A helical minibinder against a bacterial DUF3368 protein

The target is a bacterial DUF3368 domain-containing protein, possibly one domain of a longer chain.

Target sequence: MPKAVISDASCFILLKKIDQLDLLRKIYGSVVTTPTVMSEVRFEMPDWVVVRKPANTDLEERLRMVVDRGEASAMVLALETDDSTLILDDLRARKEARSLGIEVTGTLGVILKGKRDGCIAAVDPLIQAIRKTNFRLSKEVEEEVLRLAGESEA

Its site consists of helical residues, including Leu59, Arg62, Leu79 and Leu100, and neighbouring loops that carry Asp82 and Gly101. An 89-residue minibinder faces this surface with its first and fourth helices.

Starting binder: MSEERFRTLADALSILLERLRRLAGRSGRSDRSPIASRFARRFDAIIKRSSPDSRTREAERLVRRLLRSVSPSFRSIRRQLRSLLKRFR

Co-folded model of the target and the binder:
């Protein structure tokens, strides 16, 4: 079975803001999320986004004490799904997910994979579009992403 | 380790044991996989009967034993078990 990719709201929201939501489809074919994440997204999701409800509500409630509701639901779903990757951007949430053995990437990792897979020609234009949003992107992280993409001037 | 942290790790382990039971049934072999069931019973005993002072060490030993018992072909579950093992230490 193909590897499941599960996403939190932040990736959907950021990619929508820069008009690159379809990048998720191009890289992964479909992406899984939860009803809680769907309630946090304020735009109509494409039909290639599959919604699944996590079963372990006790664990979800415990995780809500340390991460946001959408993040907690996505983590439980990831634990319950064989061979999954979870897209998370919040540093605290990423640390918690990794402590539970969940494989984690972020939106910038998705963009890098998009270039590696040939779904986009360059990362830099997307980075510049992200700069125009409220997404926090330090100069150090930008330089590292561009270096990893082979788009560094140095 | 706090009670809340232990319960979080315990629920994660329970999820992994249920996934292991389900995957063993899917392989087309006997749906009797006593490994997952036996470890689930042992873990339940730790939760219900062990003192807070000993239960983390007992859970650690259980996960270590489980790792030795689970087929190398279950790569995702084994990776997650190794991560939980670090947290129970």
């Amino acid at each position: 079975m193909p590897k499941a990719v599960i996403s939190d709201a932040s990736c959907f929201i950021l990619l929508k803001k820069i008009d690159q939501l379809d990048l998720l489809r191009k890289i992964y074919g479909s992406v899984v999320t939860t009803p809680t994440v769907m309630s946090e997204v304020r735009f109509e999701m494409p039909d290639w986004v599959v919604v699944r409800k996590p079963a372990n509500t006790d664990l979800e409630e415990r995780l809500r004490m340390v991460v946001d509701r959408g993040e907690a639901s996505a983590m439980v779903l990831a634990l319950e799904t064989d061979d999954s990757t979870l897209i998370l951007d919040d540093l605290r949430a990423r640390k918690e997910a990794r402590s539970l053995g969940i494989e984690v990437t972020g939106t910038l990792g998705v963009i890098l994979k998009g270039k590696r897979d040939g779904c986009i020609a360059a990362v830099d234009p997307l980075i510049q579009a992200i700069r125009k949003t409220n997404f926090r992107l330090s100069k150090e992280v930008e330089e590292e992403v561009l270096r990893l993409a082979g788009e560094s001037e140095a | 380790m706090s009670e809340e942290r232990f319960r979080t790790l315990a629920d994660a382990l329970s999820i992994l044991l249920e996934r292991l039971r389900r995957l063993a049934g899917r392989s087309g072999r006997s749906d009797r996989s006593p490994i997952a069931s036996r470890f689930a019973r042992r873990f339940d005993a730790i939760i219900k009967r062990s003192s807070p002072d000993s239960r983390t060490r007992e859970a650690e030993r259980l996960v270590r034993r489980l790792l030795r018992s689970v087929s190398p072909s279950f790569r995702s579950i084994r990776r997650q078990l190794r991560s939980l093992l670090k947290r129970f230490r």

All structures and binding outcomes described here are computed, and none is measured. Each variant is made from the running best, initially the starting binder, and compared with it.

1. Carrying I15A+L84A, the binder is predicted to attach to the target far less firmly. Binder Ile15, in the first helix, originally rests against target Asn56, Leu79 and Glu80, while binder Leu84, in the fourth, lies against target Leu100. The double alanine variant has no reliable placement. Removing hydrophobic bulk from both helices probably undermines the fit, though the two losses cannot be separated.

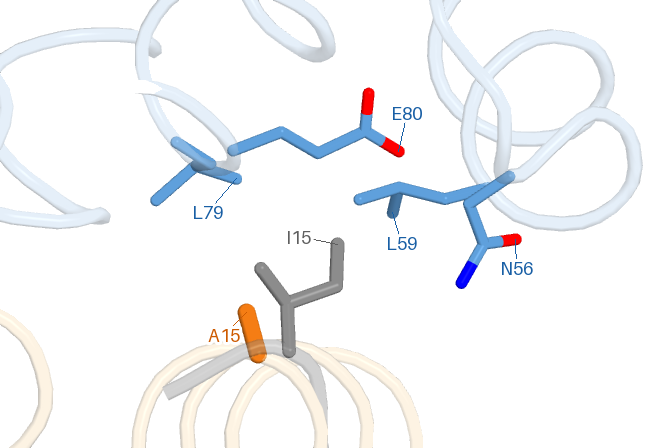
I15A near target Asn56, Leu59, Leu79 and Glu80, with the variant overlaid on the earlier pose; in all close-ups the old side chain is gray, the new one orange and the target's residues blue. Here and below, any dashes link polar atoms that lie close in one sampled model; the text follows the consensus of the predictions, so the two can differ.

2. The expected consequence of A12L is weakened binding. Binder Ala12, in the first helix, only grazes target Leu79 and Leu100, and leucine makes fuller contact with both. Other contacts rearrange, however. Binder Arg5 loses its salt bridge to target Glu96 and its hydrogen bond to Ser99, while binder Arg7 and Thr8 gain hydrogen bonds with target Arg62. The larger side chain may be nudging the helix out of position.

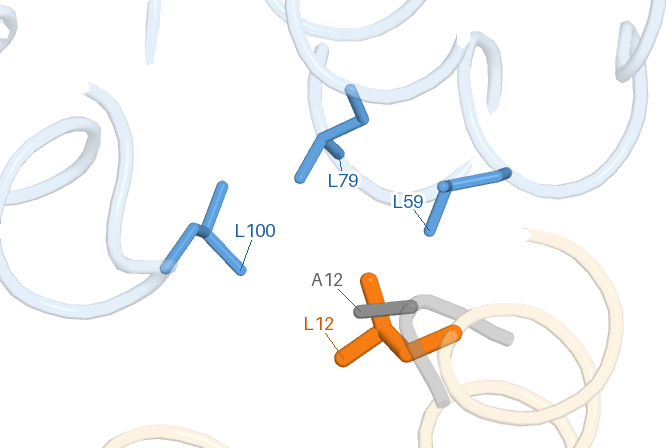
A12L beside target Leu59, Leu79 and Leu100.

3. Variant S76Y+R87Y gives a large predicted loss of affinity. In the binder's fourth helix, Ser76 scarcely reaches target Asp83, whereas Tyr76 lies against it and hydrogen-bonds to the backbone of target Ser84. Binder Tyr87 touches target Ser99, as the arginine does. Binder Arg22 loses its salt bridge to target Asp82, but these contacts do not readily explain so large a decline.

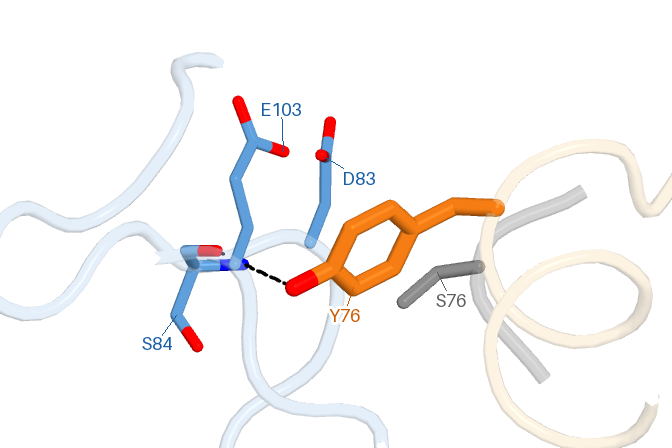
S76Y with target Asp83, Ser84 and Glu103.

4. Under T8I+I15V, the modelled interface becomes stronger. In the first helix, binder Thr8 touches target Leu59, whereas Ile8 meets target Arg62 and Leu63. Binder Val15 keeps the isoleucine's partners, target Asn56, Leu79 and Glu80. The gain comes although binder Arg22 and Arg26 lose salt bridges to target Asp82, and binder Arg5 its hydrogen bond to target Ser99. Better nonpolar packing is a plausible cause, but neither mutation is tested alone. This variant becomes the running best.

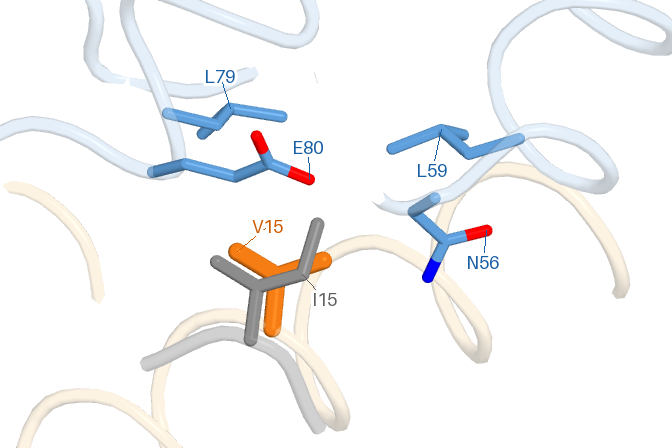
I15V among target Asn56, Leu59, Leu79 and Glu80.

5. The R7Y variant is predicted to be a much weaker binder than the running best. Binder Arg7, in the first helix, lies against target Arg62, placing two positive charges close together. Tyrosine removes that pairing, yet the binder adopts a different pose, with Tyr7 against target Leu91 and Arg94. The original contacts do not explain why, and an apparent charge conflict proves a poor guide here.

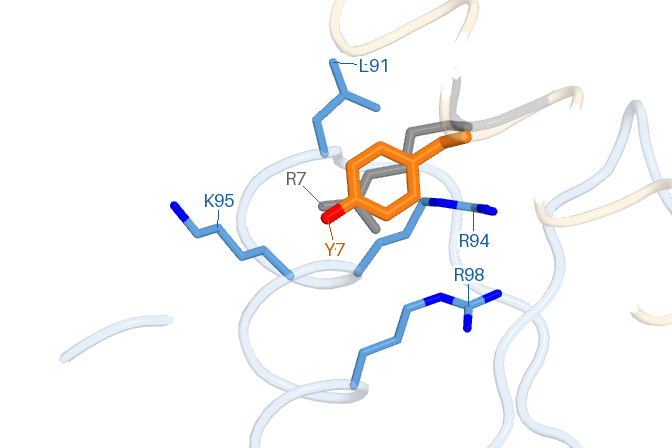
R7Y with target Leu91, Arg94, Lys95 and Arg98, the earlier binder overlaid on the variant's pose.

6. Carrying R19W+R87S, the binder is expected to hold the target much less firmly. Binder Arg19, in the first helix, hydrogen-bonds to the backbone of target Leu79, lies against Glu80 and Asp82, and forms a salt bridge with Asp82. The variant sits elsewhere: Trp19 meets target Arg116, and position 87 exchanges contact with target Ser99 for hydrogen bonds to Glu144 and Arg147. Tryptophan cannot supply arginine's charge, which may contribute, although both mutations could matter.

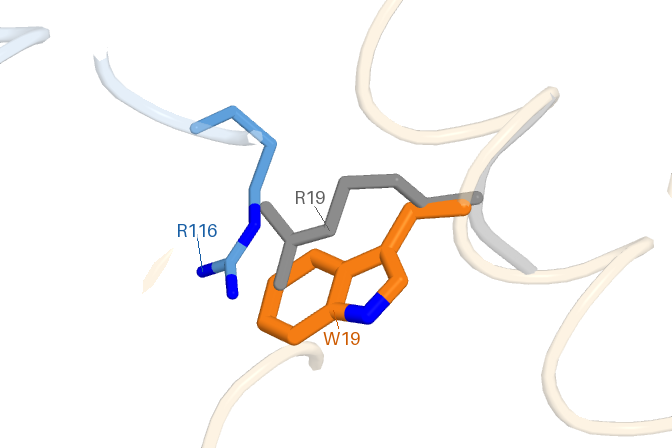
R19W beside target Arg116, the earlier binder overlaid on the variant's pose.

7. The computed consequence of V15E is greatly weakened binding. Binder Val15 sits against target Asn56, Leu79 and Glu80, where a carboxylate would face both a hydrophobic side chain and a like charge. The binder moves, and Glu15 forms salt bridges with target Lys113 and Arg116, close to the like-charged Asp117. The original site appears to reject negative charge, and the new pairings do not compensate.

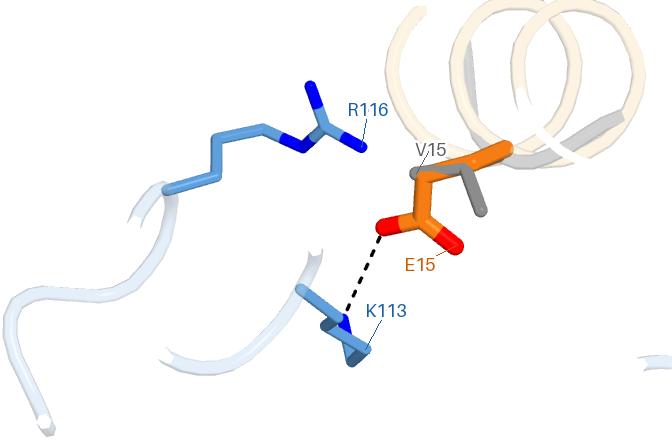
V15E with target Lys113 and Arg116, the earlier binder overlaid on the variant's pose.

8. Variant V15I+S83H gives roughly the same predicted affinity. Restored binder Ile15 touches target Asn56, Leu79 and Glu80, just as valine does. In the fourth helix, binder Ser83 only skims the target from Arg98 to Gly101, while His83 rests on Gly101. Binder Ile8 also gains contact with target Leu59. Unless the mutations offset each other, either β-branched residue seems to suit position 15. The running best is unchanged.

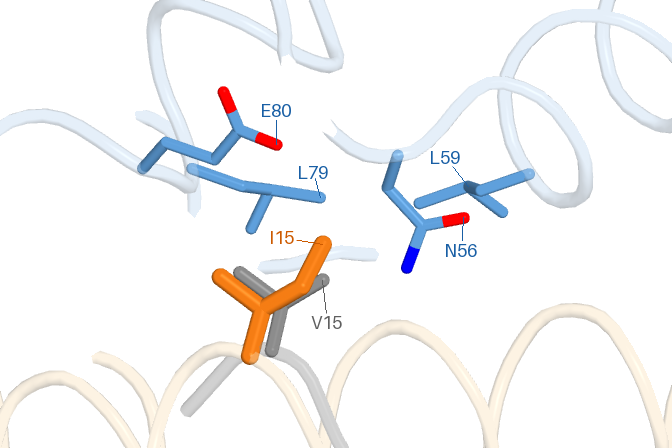
V15I among target Asn56, Leu59, Leu79 and Glu80.

9. Under R7A+V15W, the interface is predicted to become far weaker. No dependable pose emerges to replace the contacts of binder Arg7 with target Arg62 and of binder Val15 with target Asn56, Leu79 and Glu80. An indole ring may be too large for the space valine occupies. However, replacing Arg7 is already costly in variant 5, so tryptophan cannot take all the blame.

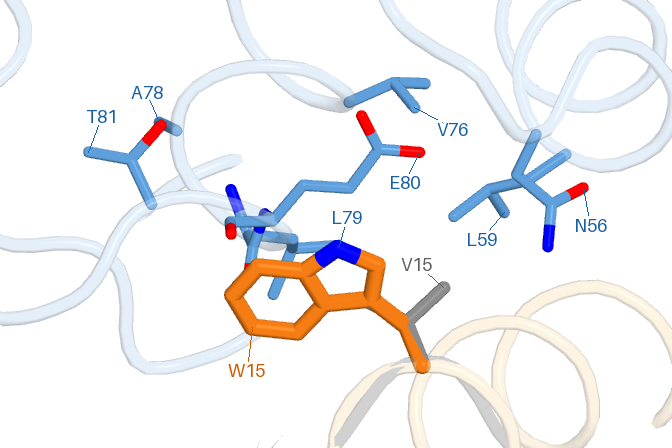
V15W near target Asn56, Leu59, Leu79 and Glu80, with the variant overlaid on the earlier pose.

10. The V15L+L23I variant is modelled as a far weaker binder than the running best. Binder Leu15 retains target Glu80 but loses Asn56 and Leu79. Further along the first helix, Ile23 touches target Asp82, as Leu23 does. Binder Arg19 trades its salt bridge to Asp82 for hydrogen bonds to the backbone of target Thr81 and Asp82, and binder Arg22 takes up the salt bridge. Leucine branches farther from the backbone than valine or isoleucine, so shape may matter at position 15, although L23I could contribute.

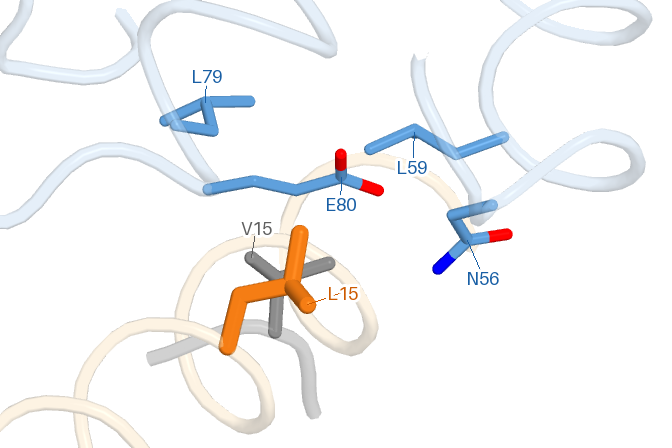
V15L among target Asn56, Leu59, Leu79 and Glu80.

11. Carrying R19K+R87Y, the binder is predicted to attach less firmly. Binder Lys19 hydrogen-bonds to the backbone of target Leu79 and Thr81, but lacks the arginine's salt bridge to Asp82 and its packing against Glu80 and Asp82. Binder Tyr87 keeps the contact with target Ser99. Arginine's broad guanidinium group may span backbone and carboxylate better than lysine's amine can. R87Y also occurs in the unfavorable variant 3, however, and may share responsibility.

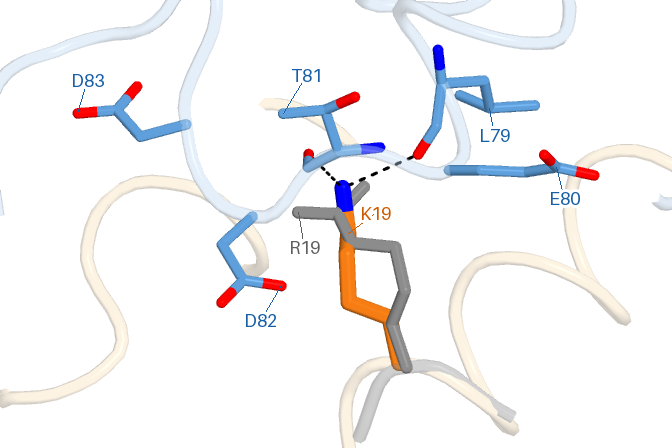
R19K beside the target stretch from Leu79 to Asp83.

12. The predicted consequence of R19Q is severely weakened binding. The variant cannot be placed on the target with confidence. Glutamine can donate hydrogen bonds, but it is shorter than arginine and neutral, so it cannot reproduce the salt bridge to target Asp82. This single mutation isolates the importance of binder Arg19, which probably depends on reach and charge together.

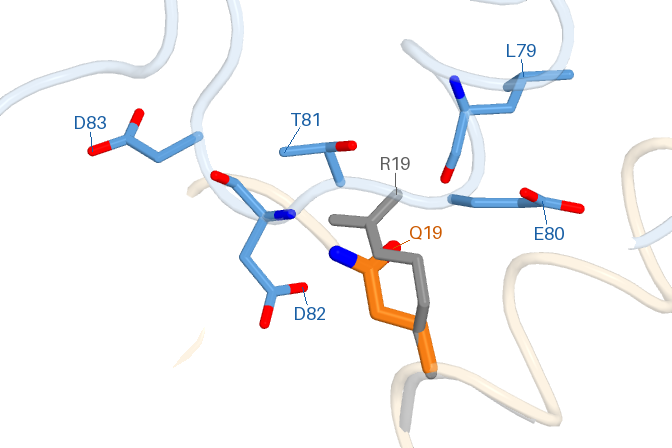
R19Q beside the target stretch from Leu79 to Asp83, with the variant overlaid on the earlier pose.

13. Variant A12E gives a steep loss of computed affinity. Binder Ala12 lies just within reach of target Leu59, Leu79 and Leu100, and with glutamate there no convincing pose is found. A carboxylate among these leucines would probably shed water without gaining a charged partner. Together with A12L, this suggests that the position needs a small side chain and tolerates charge especially poorly.

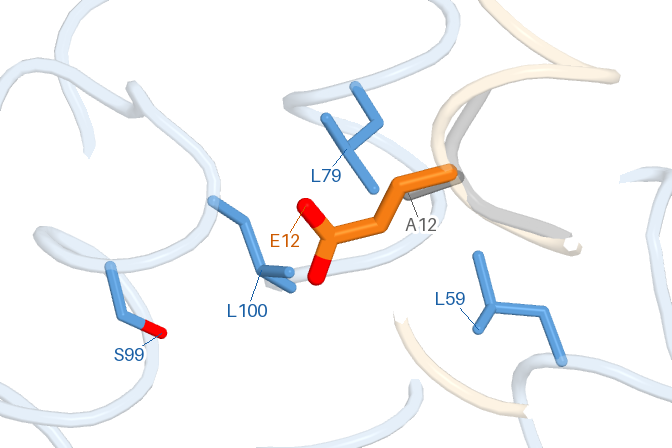
A12E near target Leu59, Leu79, Ser99 and Leu100, with the variant overlaid on the earlier pose.

14. Under Q80N, the interface is expected to become stronger. Binder Gln80, in the fourth helix, simply rests on target Gly101, whereas Asn80 hydrogen-bonds to the backbone of Leu100 and Gly101. Binder Ser83 gains contact with target Leu100 and a hydrogen bond to the Gly101 backbone, and binder Arg87 replaces Arg5 as the salt-bridge partner of target Glu96. The shorter amide apparently fits the backbone where this target helix ends. Q80N joins the running best.

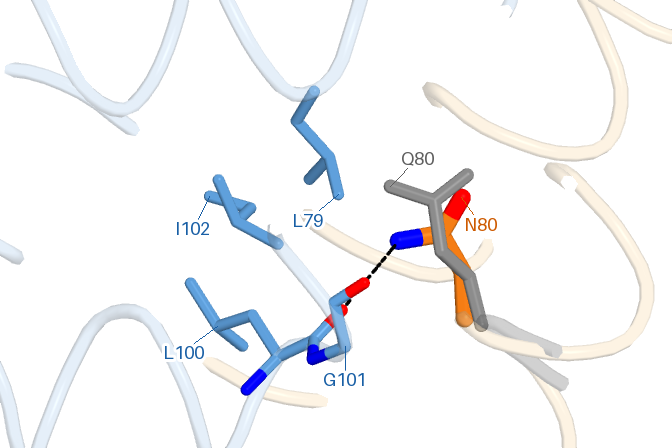
Q80N with target Leu79, Leu100, Gly101 and Ile102.

15. The D11L+S83A variant is predicted to be a stronger binder than the running best. In the first helix, binder Asp11 touches target Leu59 and forms a salt bridge with Arg62; Leu11 gives up that bridge and lies against target Asp58 and Leu59. Binder Ala83 keeps the contact with target Leu100 but loses the serine's hydrogen bond to Gly101. Binder Arg79 gains a salt bridge to target Glu103, while binder Arg87 loses its polar links to target Glu96 and Ser99. Nonpolar cover for the two target leucines may outweigh these losses, though the mutations' shares are unknown. Both are kept.

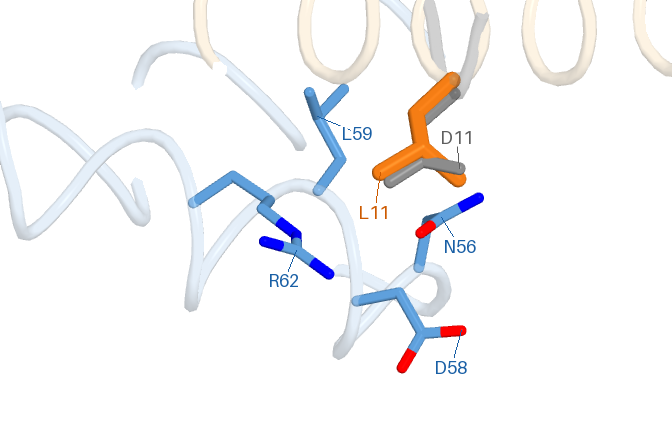
D11L with target Asn56, Asp58, Leu59 and Arg62.

This last variant is the overall best. It carries T8I+D11L+I15V+Q80N+S83A, has a confidently modelled interface, and is predicted to bind far better than the starting design.

Final binder: MSEERFRILALALSVLLERLRRLAGRSGRSDRSPIASRFARRFDAIIKRSSPDSRTREAERLVRRLLRSVSPSFRSIRRNLRALLKRFR

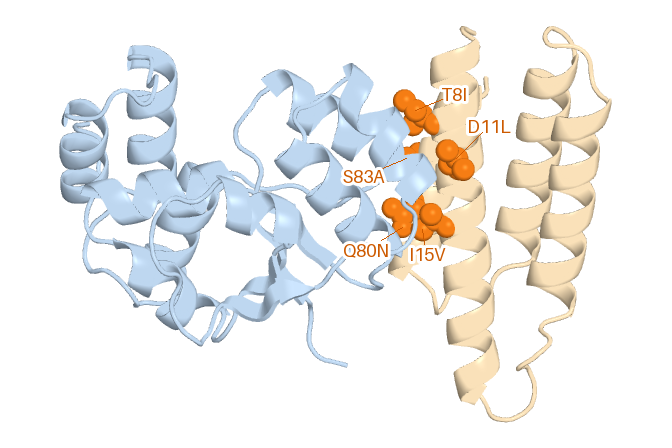
The whole final complex, with the target pale blue, the binder pale orange and the side chains that differ from the start as orange spheres.

Against this target, the predictions favor a closely fitted nonpolar face on the binder's first helix. Ile8 and Leu11 cover the region of target Leu59 and Leu63, Ala12 stays small, and valine or isoleucine at 15 meets target Leu79, as does Leu16. Binder Arg19 is the best-supported charged anchor, joining the target's Leu79 backbone to Asp82. Binder Arg7 is worth keeping despite its like-charged neighbour, target Arg62, which pairs with binder Glu4 in the final model.

On the fourth helix, the predictions favor the short amide of Asn80 against the backbone of target Leu100 and Gly101. In the final model, binder Ala83 and Leu84 add nonpolar contact with target Leu100, and binder Arg79 pairs with target Glu103.

The predictions disfavor glutamate at binder positions 12 and 15, added bulk at 12, and replacement of Arg7 or Arg19. Less certainly, because they appear only in combinations, they also disfavor alanine, leucine or tryptophan at 15, alanine at 84, tyrosine at 76, and tyrosine or serine at 87. Salt bridges alone are an unreliable guide, since every predicted improvement gives up at least one.